Binder replacements against an IS110 family transposase

The target was an IS110 family transposase from an Ignavibacteria bacterium, possibly a single domain of it.

Target sequence: MVEKRQITSIKGIGSKSGTILLSIICNVQDFPNDKKLSAYFGMVPRVNNLSQTIHHGHITKCGSSLGRTTLVQCTLVAIKYSPYLRRFYNKLKAKEGSGKAIIATARKLLGIIYLTLKNRWVFEDFPNFVLKTT

Starting binder: DDDDDFDDFDDFDDLDDDYDWFAETLLKSFVIELYAAAPPGMTAKEFVEAMVQQNPLYEELADEFIEFLEEFKEQ

Folding the sequences together gives this model.
Amino acid sequence: MVEKRQITSIKGIGSKSGTILLSIICNVQDFPNDKKLSAYFGMVPRVNNLSQTIHHGHITKCGSSLGRTTLVQCTLVAIKYSPYLRRFYNKLKAKEGSGKAIIATARKLLGIIYLTLKNRWVFEDFPNFVLKTT
Amino acid sequence: DDDDDFDDFDDFDDLDDDYDWFAETLLKSFVIELYAAAPPGMTAKEFVEAMVQQNPLYEELADEFIEFLEEFKEQ
Repeated sequence: MVEKRQITSIKGIGSKSGTILLSIICNVQDFPNDKKLSAYFGMVPRVNNLSQTIHHGHITKCGSSLGRTTLVQCTLVAIKYSPYLRRFYNKLKAKEGSGKAIIATARKLLGIIYLTLKNRWVFEDFPNFVLKTT
Repeated sequence: DDDDDFDDFDDFDDLDDDYDWFAETLLKSFVIELYAAAPPGMTAKEFVEAMVQQNPLYEELADEFIEFLEEFKEQ
């Protein structure tokens, strides 16, 4: 599955996590921007939201709780391997504390996932997310 | 370049008290779901210590996670 290769090319997202996230996203083209995807995942506190919309009735009927949990796990791994996300996290942690920083970094990762899927990128096409080596 | 990415924090200018509550709620749910899959009999402290061994970033959250799990276990 092309989307599976795209999402797992992001450091921090493995095969199982990628499958879960893709199941919840369903079709990235249904989201006009990353803020709408963030609201759909329940990652924005001011959105008067909403219950999650699960339509297919089988394996795809999953709660937003699983999506958020999976996203946070991926985020903590991505901070370990991505210099970009690690610096983003550490800057916010110094100002706002670890809890806010983790959730804000998770929202940033979800935005990266959106752009990766929407633009059909793979890991090699996302240099600001990869480790800085030079 | 890397410095320009940090100037795009406008989505996070709203890190107010509502966001504190929101972040705490998400992290509580997060650690409870992980703990539900832990081996039976593992204490909250043992589980969180194992989390820290796998990823040192959990150290910053360890005290909060232990508290969340202890509250959950009393139910």

All structures and binding effects here were predicted rather than measured, and could be mistaken.

1. L26V, L34I and L61N together were predicted to weaken binding. In the starting design, the first template, Leu26 lay against target Met43, Arg68 and Ile103, Leu34 against Gln73, and Leu61 against Ser98 and Ile102. The mutant could not be placed reliably. Shortening one leucine and making another polar may have cost hydrophobic contact.

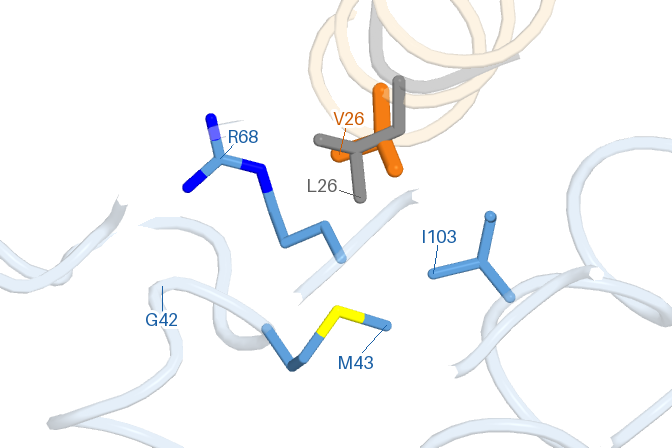
L26V near target Met43, Arg68 and Ile103, with the old side chain gray, the new one orange and the target's residues blue. Here and below, any dashes link polar atoms that lie close in one sampled model; only those that persist from model to model count as bonds in the text.

2. With F22L, A23D and L57F, predicted affinity decreased sharply, and no dependable pose emerged. Phe22 had covered target Met43, Val44, Pro45 and Ile103, Ala23 had touched Ile103, and Leu57 had fitted against Leu76, Ile79 and Tyr89. A smaller side chain, a charge and extra bulk could each have disturbed these nonpolar contacts.

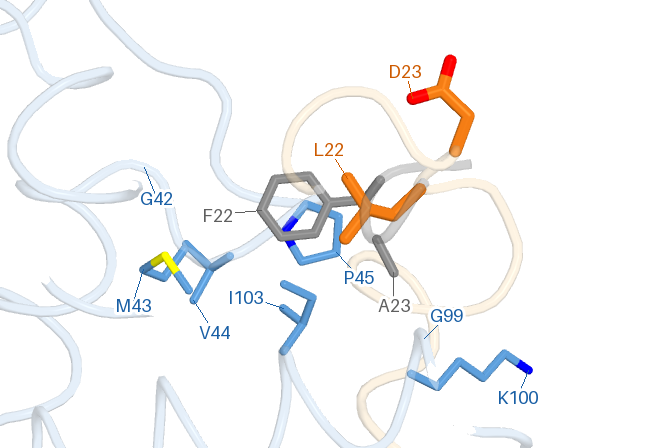
F22L and A23D laid onto the template's pose, near target Met43, Pro45 and Ile103.

3. The mutant with D2Y, F22T, L27V and S29A came out far behind in the prediction. Its placement was uncertain, but it had given up Asp2's salt bridge to target Arg87, the Phe22 ring, and some of the length with which Leu27 reached target Gly99 and Ile103. Ser29 had only grazed the target.

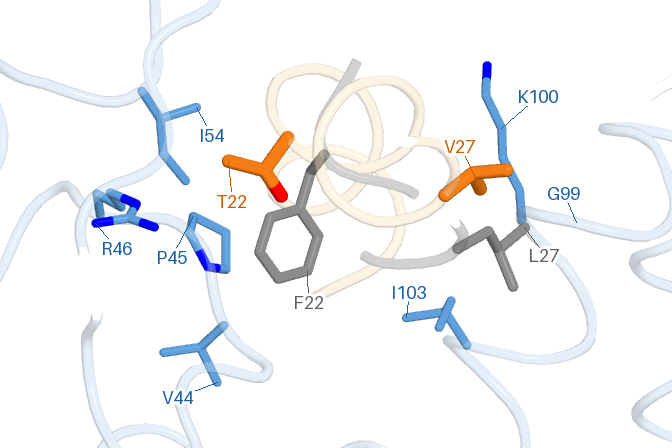
F22T and L27V near target Val44, Pro45, Gly99 and Ile103.

4. D5V, D16E and F30W were predicted to weaken binding greatly. The two aspartates had contributed little contact, whereas Phe30 lay across target Thr69, Val72, Gln73 and Leu76. An oversized indole was the likeliest problem, though no trustworthy model confirmed it.

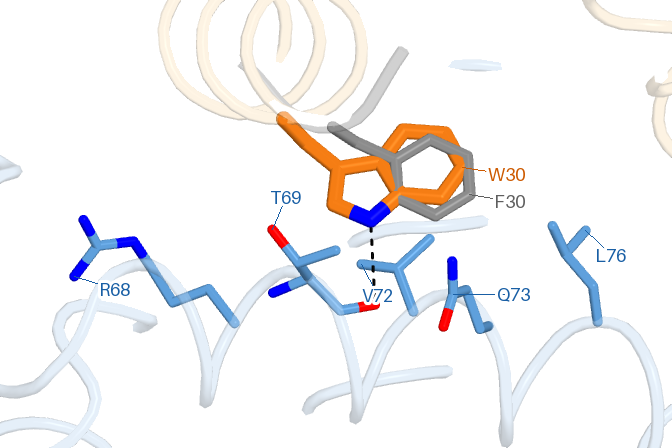
F30W beside target Thr69, Val72, Gln73 and Leu76.

5. Combining D3Y, F6Y, L15R and S29E increased predicted affinity, and this mutant became the template. Where Ser29 had just brushed target Ser65, Glu29 rested on it and formed a salt bridge with Arg68. Binder Tyr19 gained a hydrogen bond to the target's Lys100 backbone, while Leu26 lost Arg68. Tyr3, Tyr6 and Arg15 made no lasting contact, although Phe6 had lain on target Arg87, Phe88 and Lys91. The new charge pair was a plausible cause, but was not tested alone.

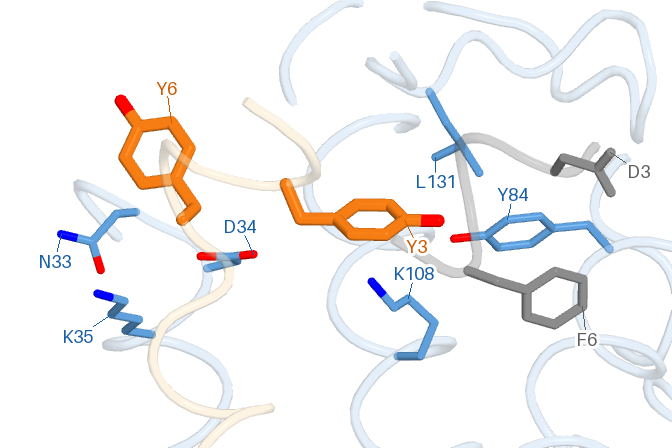
F6Y and D3Y, with the old binder laid onto the new pose, near target Lys35, Tyr84 and Lys108.

6. Predicted affinity fell steeply with D1K, Y6F, F30L and L61F, leaving the binding mode unresolved. Asp1 and Tyr6 had scarcely engaged the target. More probably, the cost came from removing the Phe30 ring or forcing a ring into Leu61's place against target Ser98 and Ile102.

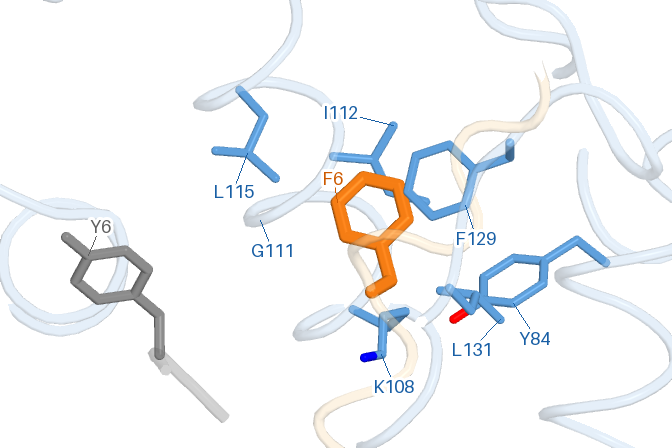
Y6F laid onto the template's pose, near target Tyr84, Lys108 and Ile112.

7. D2N, F9Y, F30K and N55E came out well behind in the prediction, without a credible pose. Asp2 and Phe9 were by now marginal to the interface. Lys30, however, brought charge to a site facing target Val72 and Leu76, and Glu55 lacked the amide that let Asn55 donate a hydrogen bond to the target's Leu76 backbone.

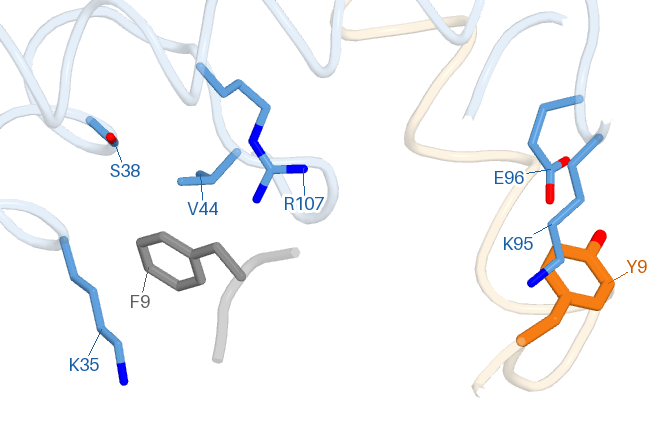
F9Y laid onto the template's pose, near target Lys35, Val44 and Arg107.

8. A mutant carrying Y3W, D20N, F30W and L34I was predicted to bind much more weakly. Tyr3 had no stable contact, but Asn20 could not keep Asp20's salt bridge to target Lys100. Trp30 and the branched Ile34 may also have fitted poorly around target Gln73, though the model was too uncertain to tell.

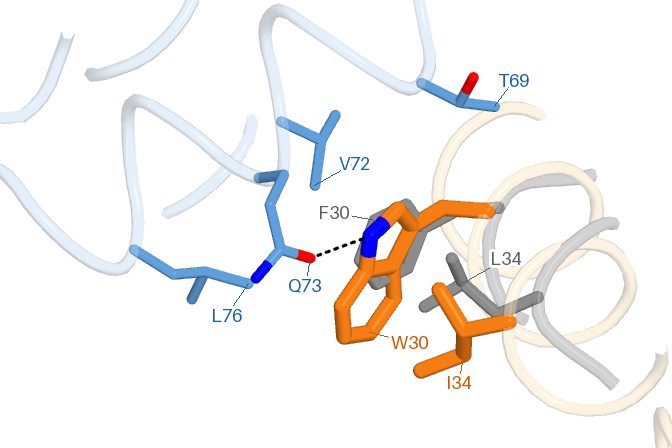
F30W and L34I against target Thr69, Val72, Gln73 and Leu76.

9. F30V alone decreased predicted affinity. Valine kept target Thr69 and Val72 but no longer reached Gln73 or Leu76. The binder shifted, with Glu33 and Leu34 settling on target Thr69 and Asp16 pairing with target Arg46. These gains apparently did not repay the loss of the ring's broad coverage.

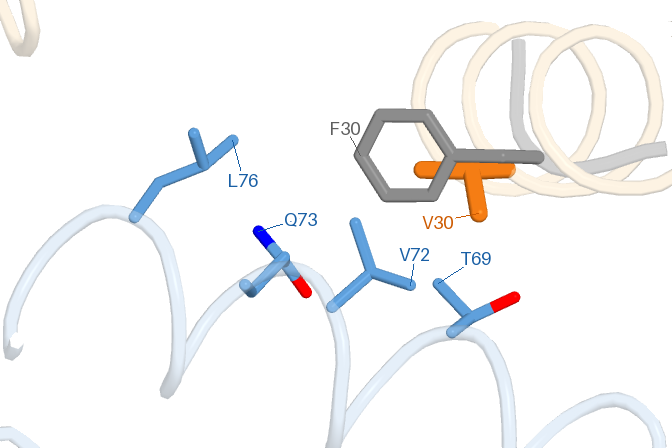
F30V beside target Thr69, Val72, Gln73 and Leu76.

10. D14A left predicted affinity about the same, so the template stayed. Asp14, in a loop, had no consistent partner. In a shifted pose, Ala14 touched target Glu96 and hydrogen-bonded through its backbone to Lys100, but these added contacts brought no clear benefit.

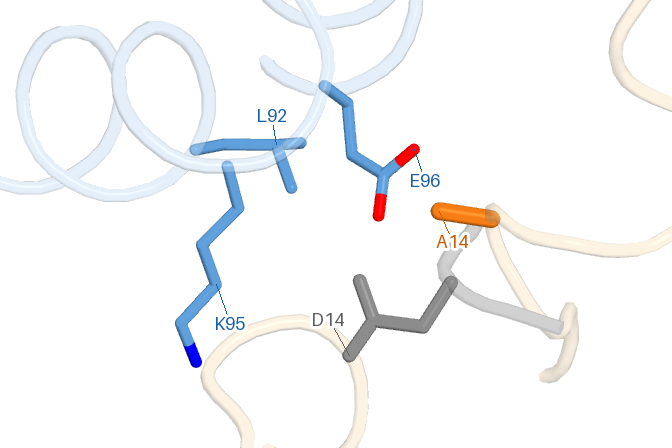
D14A near target Leu92, Lys95 and Glu96.

11. Together, D20Y, A23Y and L61E were predicted to weaken binding severely, and no convincing complex was found. Tyr20 removed the charge that paired with target Lys100, Tyr23 put a large ring where alanine had met Lys100 and Ile103, and Glu61 placed an acid where leucine had met Ile102. Any of these could have been responsible.

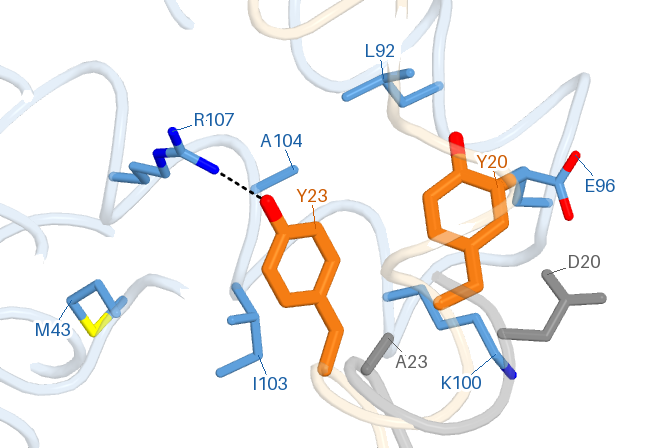
A23Y and D20Y near target Lys100, Ile103 and Ala104.

12. F12M came out level in the prediction and was not kept. Phe12 had only skimmed target Arg107, and methionine found no regular contact. The pose moved and binder Glu60 lost its hydrogen bond to target Tyr89, at no evident cost. This template seemed to depend little on the Phe12 ring.

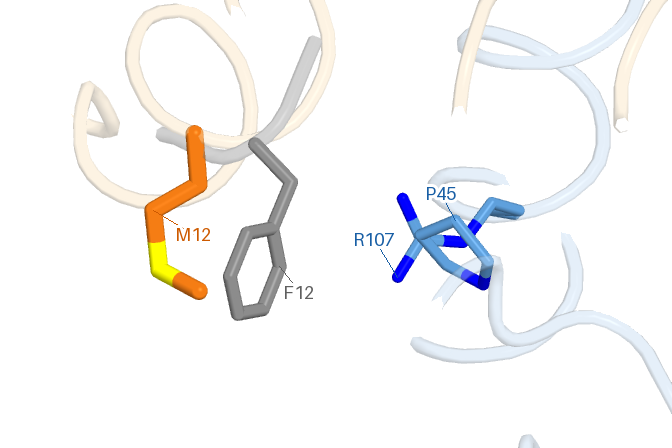
F12M near target Pro45 and Arg107.

13. D1E, L34G, E60F and L61I brought a large decrease in predicted affinity, with no reliable docking. Phe60 could not reproduce Glu60's salt bridge to target Lys93 or its side-chain hydrogen bonding near Tyr89 and Ser98. Gly34 removed the side chain on target Gln73 and may have loosened the binder's helix. The other two replacements were chemically mild.

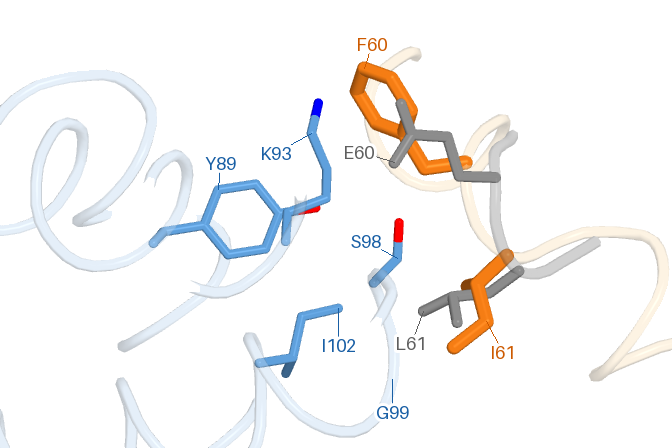
E60F and L61I laid onto the template's pose, near target Tyr89, Lys93, Ser98 and Ile102.

14. A23I was predicted to strengthen binding and was carried forward. Isoleucine kept alanine's contacts with target Lys100 and Ile103 and added Gly99, probably filling space left open by glycine's lack of a side chain. As the pose adjusted, binder Tyr19 traded hydrogen bonds to the target's Lys100 and Ala104 backbone for one to Arg107, and Asp20 stopped packing on Lys100 but kept the salt bridge.

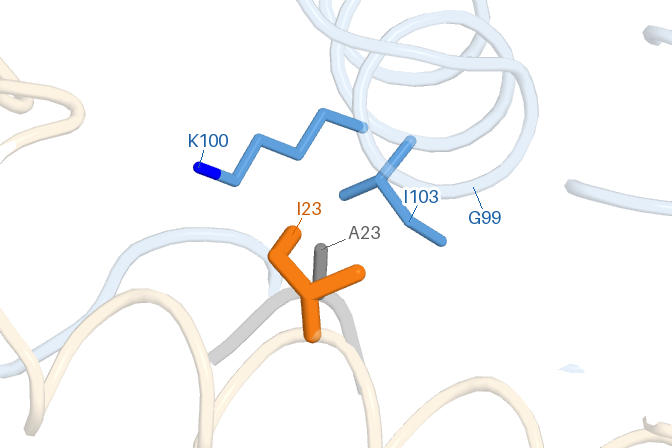
A23I against target Gly99, Lys100 and Ile103.

15. On its own, L27Q came out far behind in the prediction. Leu27 had sat against target Gly99, one helical turn along the binder from Ile23. The mutant had no well-defined pose, suggesting that this close-fitting spot needed a hydrophobic side chain and could not satisfy a polar amide.

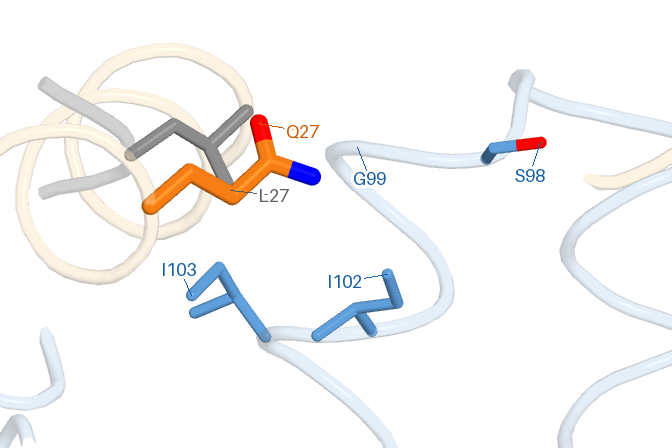
L27Q laid onto the template's pose, near target Gly99, Ile102 and Ile103.

16. Predicted affinity increased with D10Y, D14L and L61I, giving a new template. Asp14 had been close to the like-charged target Glu96, whereas Leu14 lay on Pro45. Ile61 retained target Ser98 and Ile102, and Tyr10 lost Asp10's salt bridge to Lys95 without finding another partner. Binder Leu27 regained target Ile103, while Glu60 regained Tyr89 and now bonded to Ser98 through backbone. Trading repulsion for nonpolar contact may have helped, but no replacement was isolated.

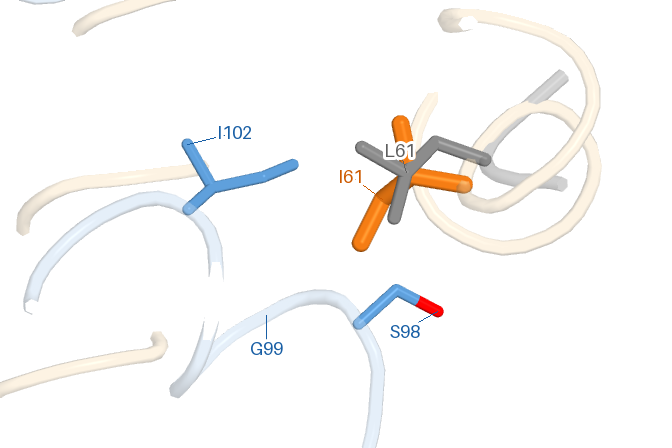
L61I against target Ser98, Gly99 and Ile102.

17. Y6W, F30Y, Y58R and I61L were predicted to weaken binding substantially, and the binder's position became unclear. Tyr6 was peripheral, and Leu61 had served in earlier templates. That pointed to the hydroxyl added to Phe30, or to arginine replacing the Tyr58 ring on target Leu76.

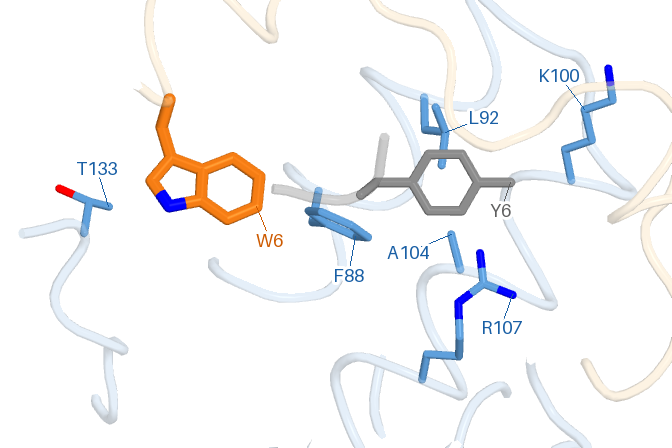
Y6W laid onto the template's pose, near target Phe88, Leu92 and Arg107.

18. The mutant with D2F, D13F, D20N and F30I fell far behind in the prediction. Asp2 and Asp13 had held no firm contacts. Although no secure pose was obtained, the likely costs were the lost salt bridge from Asp20 to target Lys100 and the lost Phe30 ring on Thr69, Val72 and Gln73.

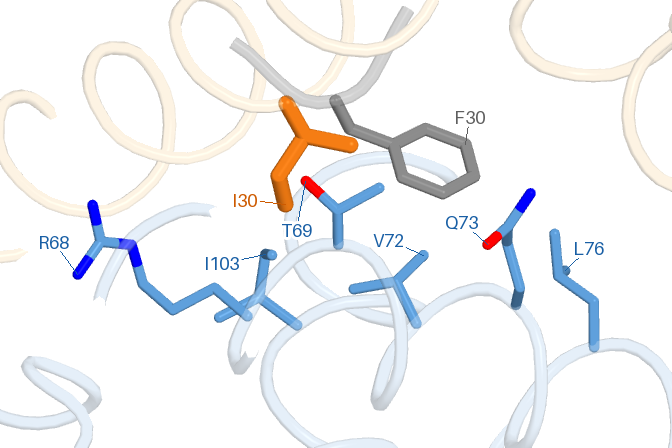
F30I near target Thr69, Val72 and Gln73.

The best design was mutant 16, which carried D3Y, F6Y, D10Y, D14L, L15R, A23I, S29E and L61I. It came out far ahead of the starting binder in the prediction, with a confidently modelled interface.

Final binder: DDYDDYDDFYDFDLRDDDYDWFIETLLKEFVIELYAAAPPGMTAKEFVEAMVQQNPLYEEIADEFIEFLEEFKEQ

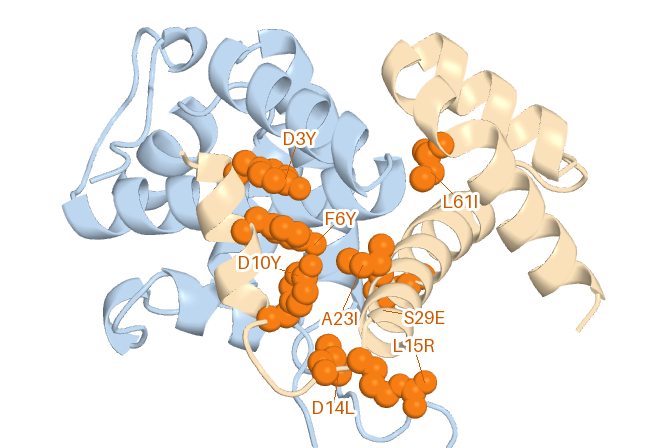
The final complex, with the target pale blue, the binder pale orange and side chains that differ from the start as orange spheres.

The predictions favored a binder helix with a well-fitted hydrophobic face. Single replacements gave the firmest evidence: isoleucine over alanine at 23 and leucine over glutamine at 27, both against target Gly99 and Ile103, and phenylalanine over valine at 30, against Thr69, Val72 and Gln73. The model also placed Phe22 on the target's Met43 to Pro45 loop, Leu26 on Ile103, and Trp21 on His56 and Ile59. A second binder helix set Leu57 and Tyr58 on target Leu76, and Ile61 on Ile102.

Around this core, the favored design matched acids to the target's basic residues: Asp20 to Lys100, Glu29 to Lys61 and Arg68, and Glu60 to Lys93. Binder Tyr19 and Asn55 added hydrogen bonds to target Arg107 and the Leu76 backbone.

The predictions argued against making position 27 polar or shrinking Phe30. Every mutant that replaced Phe22, Phe30, Asp20 or Glu60, or put a polar residue at 61, also came out behind, though mostly alongside other replacements. The binder's first fifteen residues appeared more tolerant of change.